The surface covered by the binder is largely helical. Oily side chains near the start of the chain lie beside a central helix that mixes small, oily and amide side chains, and the C-terminal tail runs along one edge. The target is a carboxymuconolactone decarboxylase-like domain-containing protein from Pseudomonadota, and the binder is a nanobody. Every structure and every change in binding described here was computed by a model; nothing was measured at the bench.

Target sequence: MIDSLAGIAPDFARYLIEFPFGDIYSRPGLDLRSREIAVVAALTAMGNAAPQLKVHLQAALNVGVTREEIVEVIMQMAVYAGFPAALNGLTAAREVFAAQEEGMS

Starting nanobody: QVQLQESGGGLVQAGGSLRLSCAASGSTDGVLYDTWYRQAPGKQREWVATMDFDGRTGYASSVEGRFTLSRDNAKNTVYLQMNSLKPEDTAVYYCNLLRTGGSYWGQGTQVTVSS

Co-folded model of the target and the binder:
Amino acid sequence: MIDSLAGIAPDFARYLIEFPFGDIYSRPGLDLRSREIAVVAALTAMGNAAPQLKVHLQAALNVGVTREEIVEVIMQMAVYAGFPAALNGLTAAREVFAAQEEGMS
Amino acid sequence: QVQLQESGGGLVQAGGSLRLSCAASGSTDGVLYDTWYRQAPGKQREWVATMDFDGRTGYASSVEGRFTLSRDNAKNTVYLQMNSLKPEDTAVYYCNLLRTGGSYWGQGTQVTVSS
Repeated sequence: MIDSLAGIAPDFARYLIEFPFGDIYSRPGLDLRSREIAVVAALTAMGNAAPQLKVHLQAALNVGVTREEIVEVIMQMAVYAGFPAALNGLTAAREVFAAQEEGMS
Repeated sequence: QVQLQESGGGLVQAGGSLRLSCAASGSTDGVLYDTWYRQAPGKQREWVATMDFDGRTGYASSVEGRFTLSRDNAKNTVYLQMNSLKPEDTAVYYCNLLRTGGSYWGQGTQVTVSS
């Protein structure tokens, strides 16, 4: 739990896991791979949540989405959210890919 | 902070078995995914298997039916049971623990399968 939330919203870290992941993500109508692709697209297009985008870029990799597929999804967001949002998404992806290589080397 | 210790790698004959462990020390809040990757010399890294926050598992097609992922929450440890090993499984195996605050990587454990 983030210490800064303990004084304001002490249960928020639990809610952050239980509703999105326990309730929504566990529904059978869409697989985790597709859900993480959708999240990467949404966070790229919103453009204002880079730390959460980086978490979900790694999440996508962890459920078998490839680096190539991630790049394609982010590039596609230039059509709907403009080039600045897509370029920021690509920067976040490069940082995640670099951290993955560093952790593995 | 969280520290990961991977273990269980080694040299094994084709058809044999190994069990890899990834033990986390320290507090890990906000569990999302526990994942194994592997990287063979001269190859790109390959996703192997993932367990989600509900304990559901997914596997790469190249290992499905032969590898089994499990988790012991009391020991804060993730296991990869590798059966019916083939020379193509030779690689350094890495675990990644993804949490709401970021991810943690192990340093890798070598698995070598001889024919």

Residues are numbered sequentially along each chain, not by an antibody scheme. In the starting model, target Asn62 was the busiest polar point: Tyr33 and Thr35 in CDR1, Thr50 in CDR2, Asn96 in CDR3 and framework residues Tyr37 and Trp47 all met it. Tyr33 also hydrogen-bonded to target Glu36. Around this hub, the binder's Leu32 and Phe53 lay against target Phe21, Leu98 covered Gln58 and Ala59, and Thr100 met Ile17. Framework residues Tyr94 and Trp105 reached Met104 in the target's tail.

The first variant carried Gly30→Asn + Asn96→Gln + Ser103→Ala, one mutation in CDR1 and two in CDR3. It was expected to be a stronger binder than the starting design. Residue 30 went from grazing target Ile17 to lying against Ile2 and Ile17, Gln96 kept the hydrogen bond to Asn62, and the backbone of residue 103 gained one to Ser105. Unchanged Arg99 also formed a salt bridge with target Asp3. Asparagine offers more contact surface than glycine, which may have helped, but the three mutations cannot be separated. All three passed into the new incumbent.

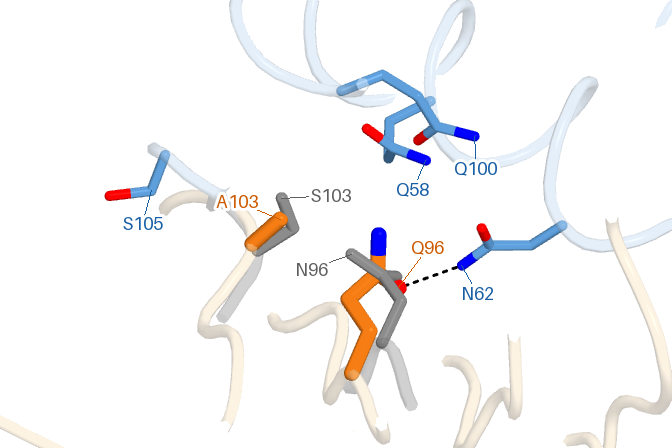
Old side chains are gray, new ones orange and target residues blue in this view of Asn96→Gln and Ser103→Ala near target Gln58, Asn62, Gln100 and Ser105. Only one of the repeated predictions is pictured each time, with dashes for its possible hydrogen bonds; the discussion ignores those that don't recur across predictions.

Next came Leu98→Asn + Arg99→Met + Thr100→Val, three neighbors in CDR3. The predicted effect was strongly negative. In the incumbent, Leu98 covered target Gln58 and Ala59, Arg99 paired with Asp3, and Thr100 lay against Ile2 and Ile17. The variant's complex was not modelled confidently, so its new contacts cannot be read. Methionine has no charge to offer Asp3, a likely part of the problem, though the other two mutations may share the blame. The incumbent stayed.

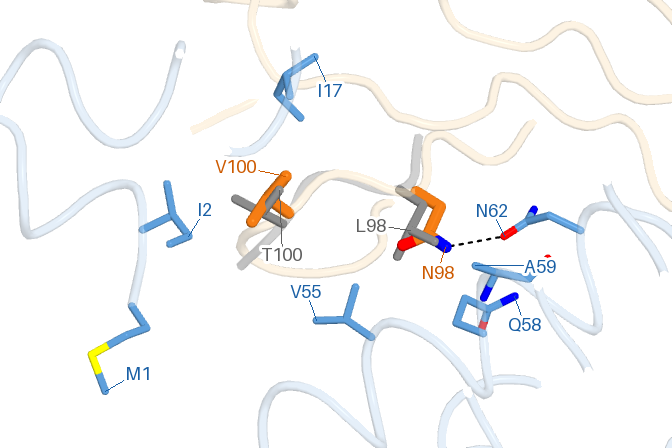
Leu98→Asn and Thr100→Val are shown with target Met1, Ile2, Ile17, Val55, Gln58, Ala59 and Asn62.

Thr35→Asn + Arg99→Tyr paired a CDR1 mutation with one in CDR3. This variant was expected to be a much weaker binder. Thr35 had rested on target Asn62, and Arg99 had held its salt bridge to Asp3; no reliable arrangement emerged for either replacement. Tyrosine, like methionine, cannot restore the positive charge, which fits the loss, but Asn35 could also have contributed. Neither mutation was kept.

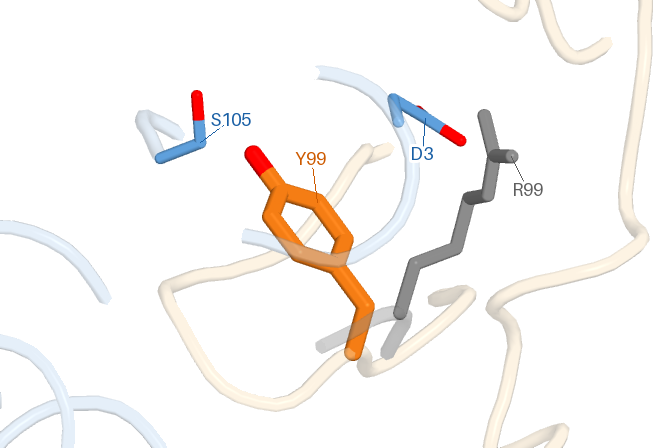
Arg99→Tyr, laid onto the earlier design's pose, is shown beside target Asp3 and Ser105.

The following variant combined Ser27→His in CDR1 with Gln96→Leu + Leu98→Gln in CDR3. Its predicted effect was strongly negative. Ser27 had no lasting contact with the target, whereas Gln96 hydrogen-bonded to Asn62 and Leu98 covered Gln58 and Ala59. The model could not settle the altered complex. Leucine at 96 cannot hydrogen-bond through its side chain, a plausible cost beside Asn62, but the mutations were not tested apart. The incumbent was unchanged.

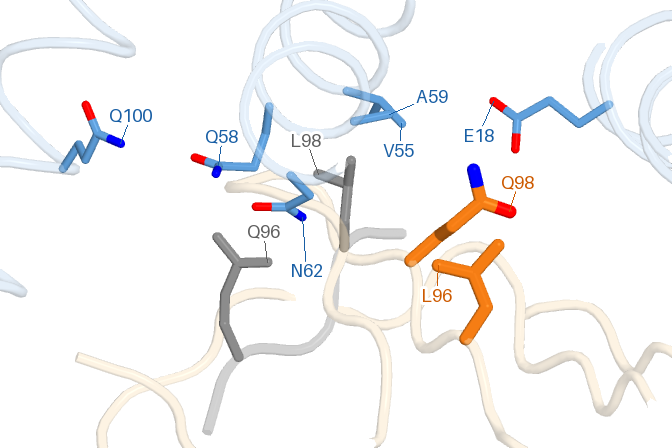
Gln96→Leu and Leu98→Gln are shown near target Glu18, Val55, Gln58, Ala59, Asn62 and Gln100.

Ser27→Gly + Tyr104→Gly trimmed one side chain in CDR1 and one in CDR3. The variant was expected to be a weaker binder, though the drop was less severe than the one before. Ser27 had touched nothing steadily, and neither did Gly27. Tyr104 had only grazed target Asp3, and Gly104 lost even that. Arg99's salt bridge to Asp3 disappeared as well, and losing that charge pairing may explain the decline. Which mutation caused it is unclear, and both were dropped.

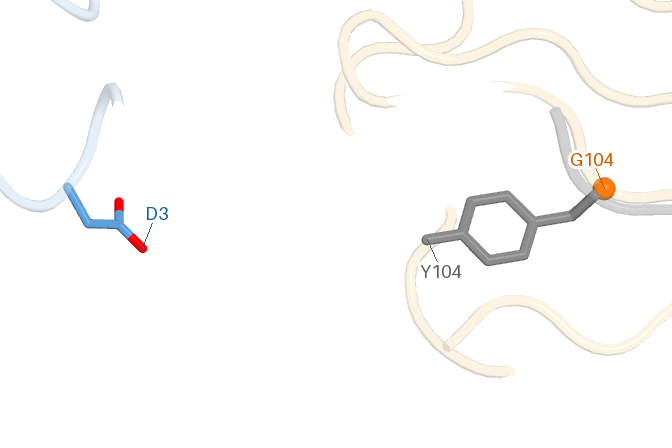
Tyr104→Gly is shown beside target Asp3.

In Leu32→Arg + Gly102→Leu, a CDR1 position turned from oily to charged while a CDR3 glycine gained a side chain. The predicted effect was strongly negative. The binder's Leu32 had lain against target Phe21, and Gly102 had come only lightly near Val55. No dependable pose was found for the pair. A charged arginine is a poor match for Phe21's oily ring, which may account for part of the loss; the bulk added at 102 is another candidate. The incumbent remained in place.

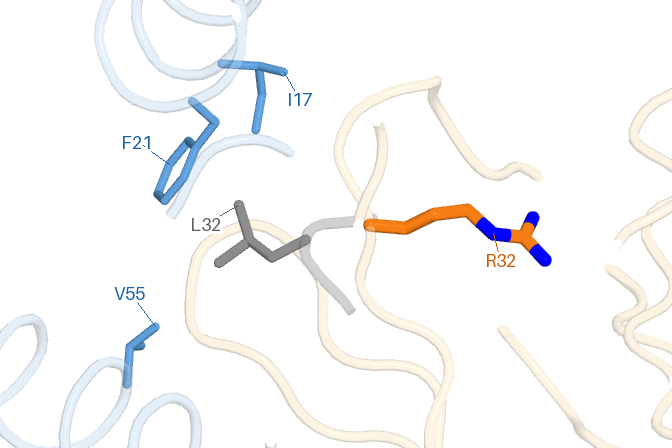
Leu32→Arg, laid onto the earlier design's pose, is shown near target Ile17, Phe21 and Val55.

Leu32→Ile + Asp52→His changed CDR1 and CDR2. This variant was expected to be a stronger binder than the incumbent. Ile32 still lay against target Phe21, as Leu32 had, and His52 still met target Leu32, as Asp52 had. Exchanging a negative charge for a histidine beside an oily leucine may have helped, but the listed contacts hardly moved and do not explain the gain. Both mutations were carried forward.

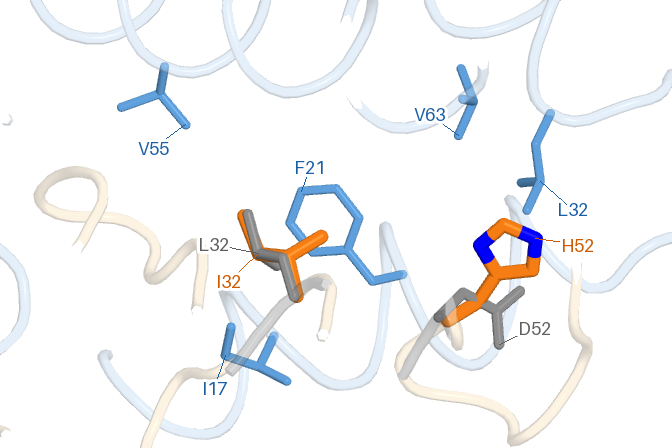
Leu32→Ile and Asp52→His are shown near target Ile17, Phe21, Leu32, Val55 and Val63.

Tyr33→Trp + Leu98→Trp placed a larger aromatic side chain in CDR1 and another in CDR3. The variant was expected to be a far weaker binder. Trp33 lost the hydrogen bond to target Glu36 but kept Ala59, Asn62 and Val63 and added Tyr25; Trp98 kept Gln58 and Ala59 and added Phe21 and Val55. Elsewhere, Asn30 lost Ile2, Thr35 lost Asn62 and Phe53 lost Ile17. The two bulky rings may have disturbed their neighbors, so extra contacts at the mutated sites did not pay. Neither tryptophan was retained.

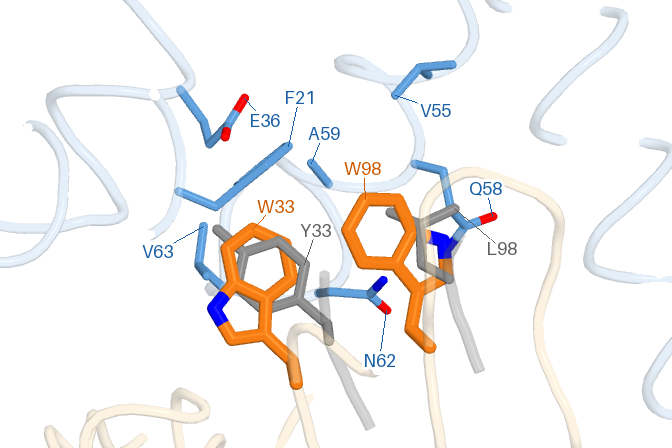
Tyr33→Trp and Leu98→Trp are shown with target Phe21, Glu36, Val55, Gln58, Ala59, Asn62 and Val63.

His52→Ala + Phe53→Ser shortened two adjacent CDR2 side chains. The predicted effect was close to neutral. Ala52 only grazed target Leu32, where His52 had rested, and Ser53 kept a faint touch on Phe21 after Phe53's broader contact with Ile17, Phe21 and Gly22. Gln96 also lost its packing against Gln58. Arg56 gained contact with Ser26, which might have offset some of this, but the contacts do not fully explain so even a result. With no clear gain, the incumbent kept His52 and Phe53.

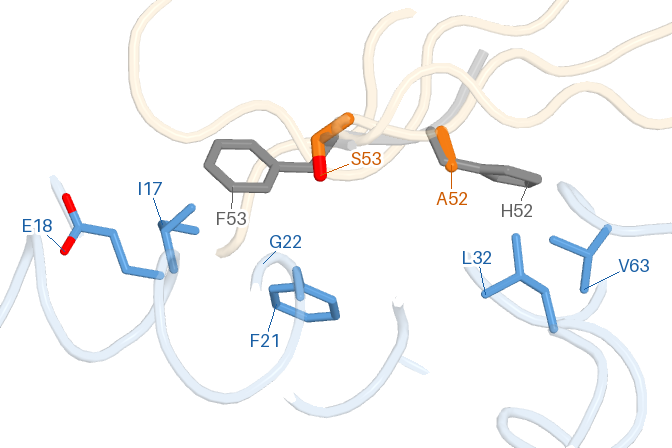
His52→Ala and Phe53→Ser are shown near target Ile17, Glu18, Phe21, Gly22, Leu32 and Val63.

Tyr33→Phe + Thr100→Tyr altered CDR1 and CDR3. Predicted binding was essentially unchanged. Phe33 gave up the hydrogen bond to target Glu36 but kept Ala59, Asn62 and Val63. Tyr100 held on to Ile2, Ile17 and Phe21 and spread to Met1, Gln52 and Val55. Phenylalanine keeps tyrosine's aromatic ring, which may be why the change at 33 was tolerated, although gains at 100 could have masked a cost. The incumbent stayed as it was.

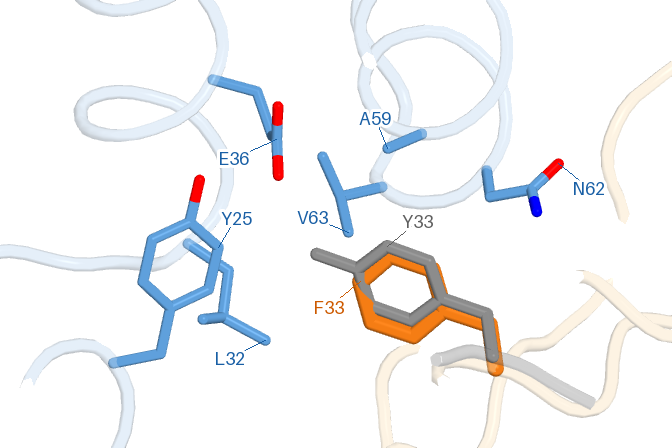
Tyr33→Phe is shown near target Tyr25, Leu32, Glu36, Ala59, Asn62 and Val63.

Tyr33→Val + Ala103→Thr returned to CDR1 position 33 and added a CDR3 mutation. This variant was expected to be a far weaker binder. Tyr33 had spanned Glu36, Ala59, Asn62 and Val63 on the target, while the backbone of Ala103 had hydrogen-bonded to Ser105. The altered complex had no trustworthy model. Valine is smaller and has no aromatic ring, a likely disadvantage over that broad patch, but Thr103 cannot be excluded as a cause. Neither mutation advanced.

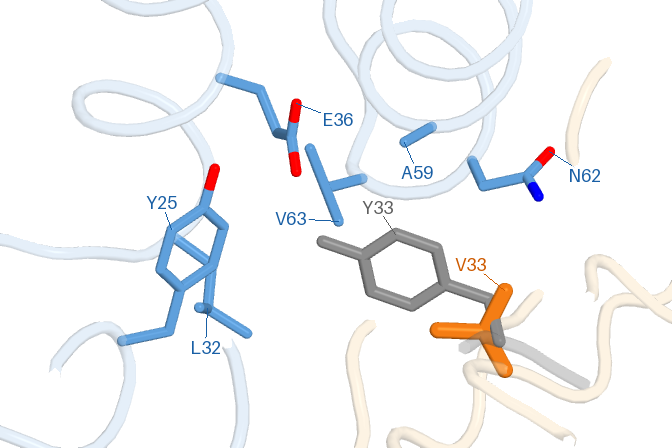
Tyr33→Val is shown near target Tyr25, Leu32, Glu36, Ala59, Asn62 and Val63.

Thr50→Leu + Leu98→Gln + Gly102→Val combined a CDR2 mutation with two in CDR3. The predicted effect was strongly negative. Thr50's side chain had hydrogen-bonded to the backbone of target Asn62, Leu98 had covered Gln58 and Ala59, and Gly102 had brushed Val55 and Ser105. None of the replacements could be placed with confidence. Leu50 cannot make the hydrogen bond that Thr50 made, a reasonable partial explanation, but all three changes remain suspects. The incumbent was retained.

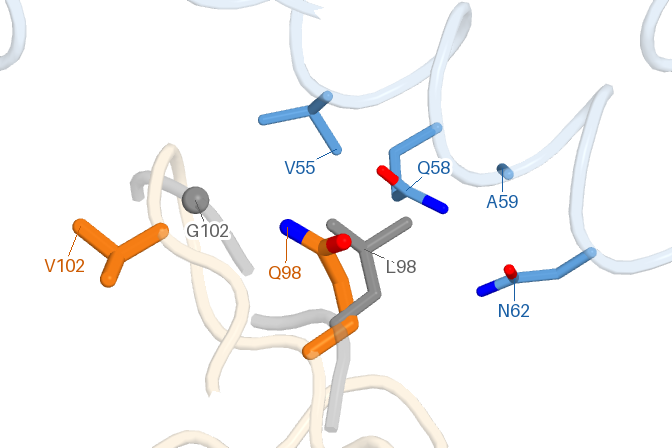
Leu98→Gln and Gly102→Val are shown near target Val55, Gln58, Ala59 and Asn62.

Arg56→Glu + Gln96→Arg reversed a charge in CDR2 and introduced one in CDR3. The variant was expected to be a much weaker binder. Arg56's side chain had hydrogen-bonded to the backbone of target Tyr25 and lain against Leu32; Gln96 had packed against Gln58 and hydrogen-bonded to Asn62. The new complex could not be modelled reliably. Arginine's charge and length may suit the amide-lined site at 96 poorly, but Glu56 came with it. Both were discarded.

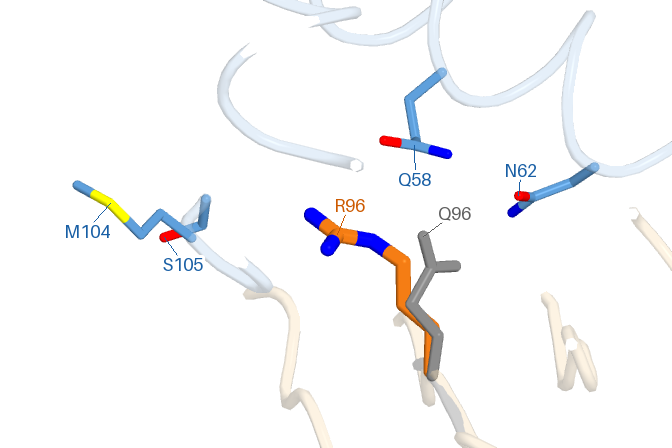
Gln96→Arg, laid onto the earlier design's pose, is shown near target Gln58, Asn62, Met104 and Ser105.

Ser27→Met + Thr50→Val tested CDR1 and CDR2 together. The predicted effect was strongly negative. Met27 found no steady contact, just as Ser27 had not. Val50 still lay against target Asn62 and added Val63, but Thr50's hydrogen bond to the Asn62 backbone was gone, and Tyr37 lost its hydrogen bonds to Gln58 and Asn62. Valine resembles threonine in size but lacks its hydroxyl, so the missing polar contact is a plausible reason, with Met27's share unknown. The incumbent kept Ser27 and Thr50.

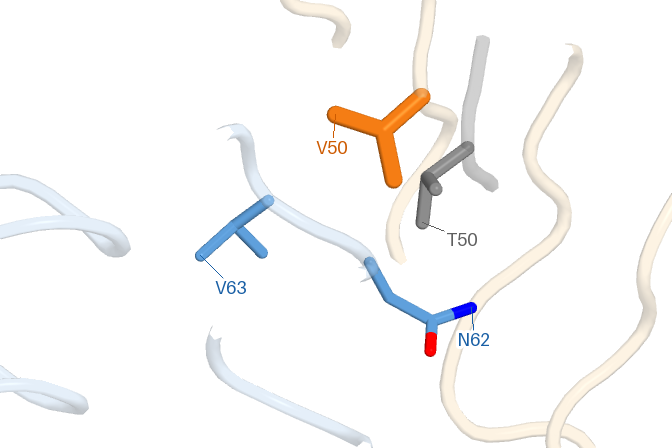
Thr50→Val is shown beside target Asn62 and Val63.

Arg56→Ser + Thr100→Leu changed CDR2 and CDR3. This variant was expected to be a stronger binder than the incumbent. Ser56 lost Arg56's contacts with target Tyr25 and Leu32 and made no steady replacement. Leu100 kept Ile2, Ile17 and Phe21 and added Leu16. Leucine is oilier than threonine and suits these neighbors, which may have outweighed the loss at 56, though the pair was not separated. Both mutations joined the incumbent.

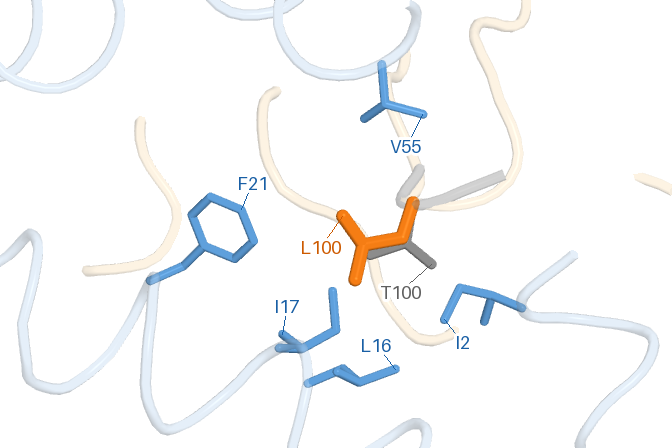
Thr100→Leu is shown near target Ile2, Leu16, Ile17, Phe21 and Val55.

Phe53→Ser + Ala103→Ser changed CDR2 and CDR3. The variant was expected to be a weaker binder. Ser53 only skimmed target Phe21, where Phe53 had also covered Ile17 and Gly22, while the backbone of Ser103 kept its hydrogen bond to Ser105. His52 gained a hydrogen bond to the Phe21 backbone, but Gln44 lost Glu101 and Asp54 lost Ser26. Shrinking an oily aromatic side chain may have hurt, yet Phe53→Ser had appeared nearly neutral alongside His52→Ala, so the cause remains open. The incumbent was not replaced.

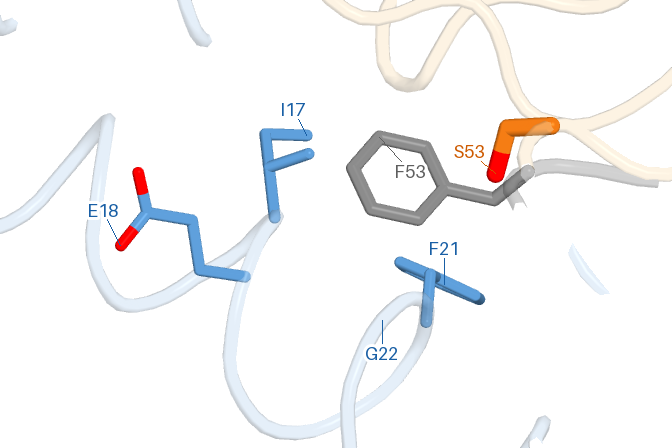
Phe53→Ser is shown near target Ile17, Glu18, Phe21 and Gly22.

The best design overall was therefore the incumbent formed with Ser56 and Leu100. It also carried Asn30, Ile32, His52, Gln96 and Ala103, and was predicted to bind far more strongly than the starting nanobody.

Best design: QVQLQESGGGLVQAGGSLRLSCAASGSTDNVIYDTWYRQAPGKQREWVATMHFDGSTGYASSVEGRFTLSRDNAKNTVYLQMNSLKPEDTAVYYCQLLRLGGAYWGQGTQVTVSS

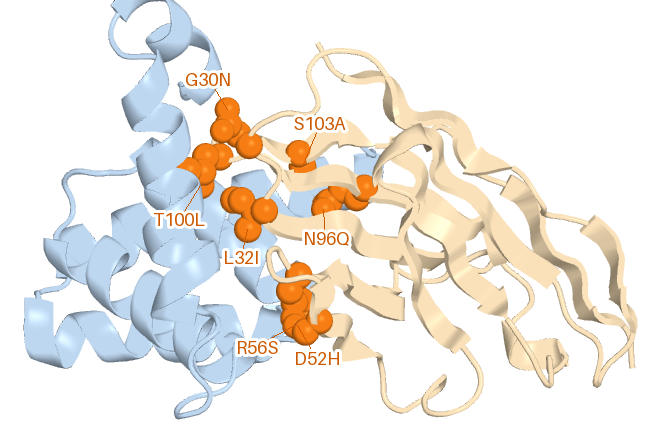
The whole complex is shown with the target pale blue, the binder pale orange and the side chains that differ from the start as orange spheres.

For this target, the predictions favor a polar center surrounded by oily contacts. Around target Asn62, they favor threonine at 50 and glutamine at 96: leucine or valine at 50, and leucine or arginine at 96, appeared only in much weaker variants, always with other mutations. Position 33 seems to want a tyrosine-sized aromatic ring. Phenylalanine was tolerated in one pair, while valine and tryptophan came in variants that fared badly.

Toward target Ile2, Ile17 and Phe21, the predictions favor isoleucine at binder position 32 and leucine at 100; arginine at 32 is best avoided. Leucine at 98 suits Gln58 and Ala59 better than the asparagine, glutamine or tryptophan tried there, although never in isolation. Phenylalanine at 53 is a reasonable choice with mixed support. Arginine at 99 can pair with target Asp3, and both uncharged replacements came in much weaker variants.

Caution also applies where contacts are few. Bulk at 102 and changes at 27 appeared only in weaker variants, while serine at 56 was compatible with a gain despite touching nothing steadily. Tyr37 and Trp47, which also meet Asn62, were never varied, so keeping them is prudent rather than proven.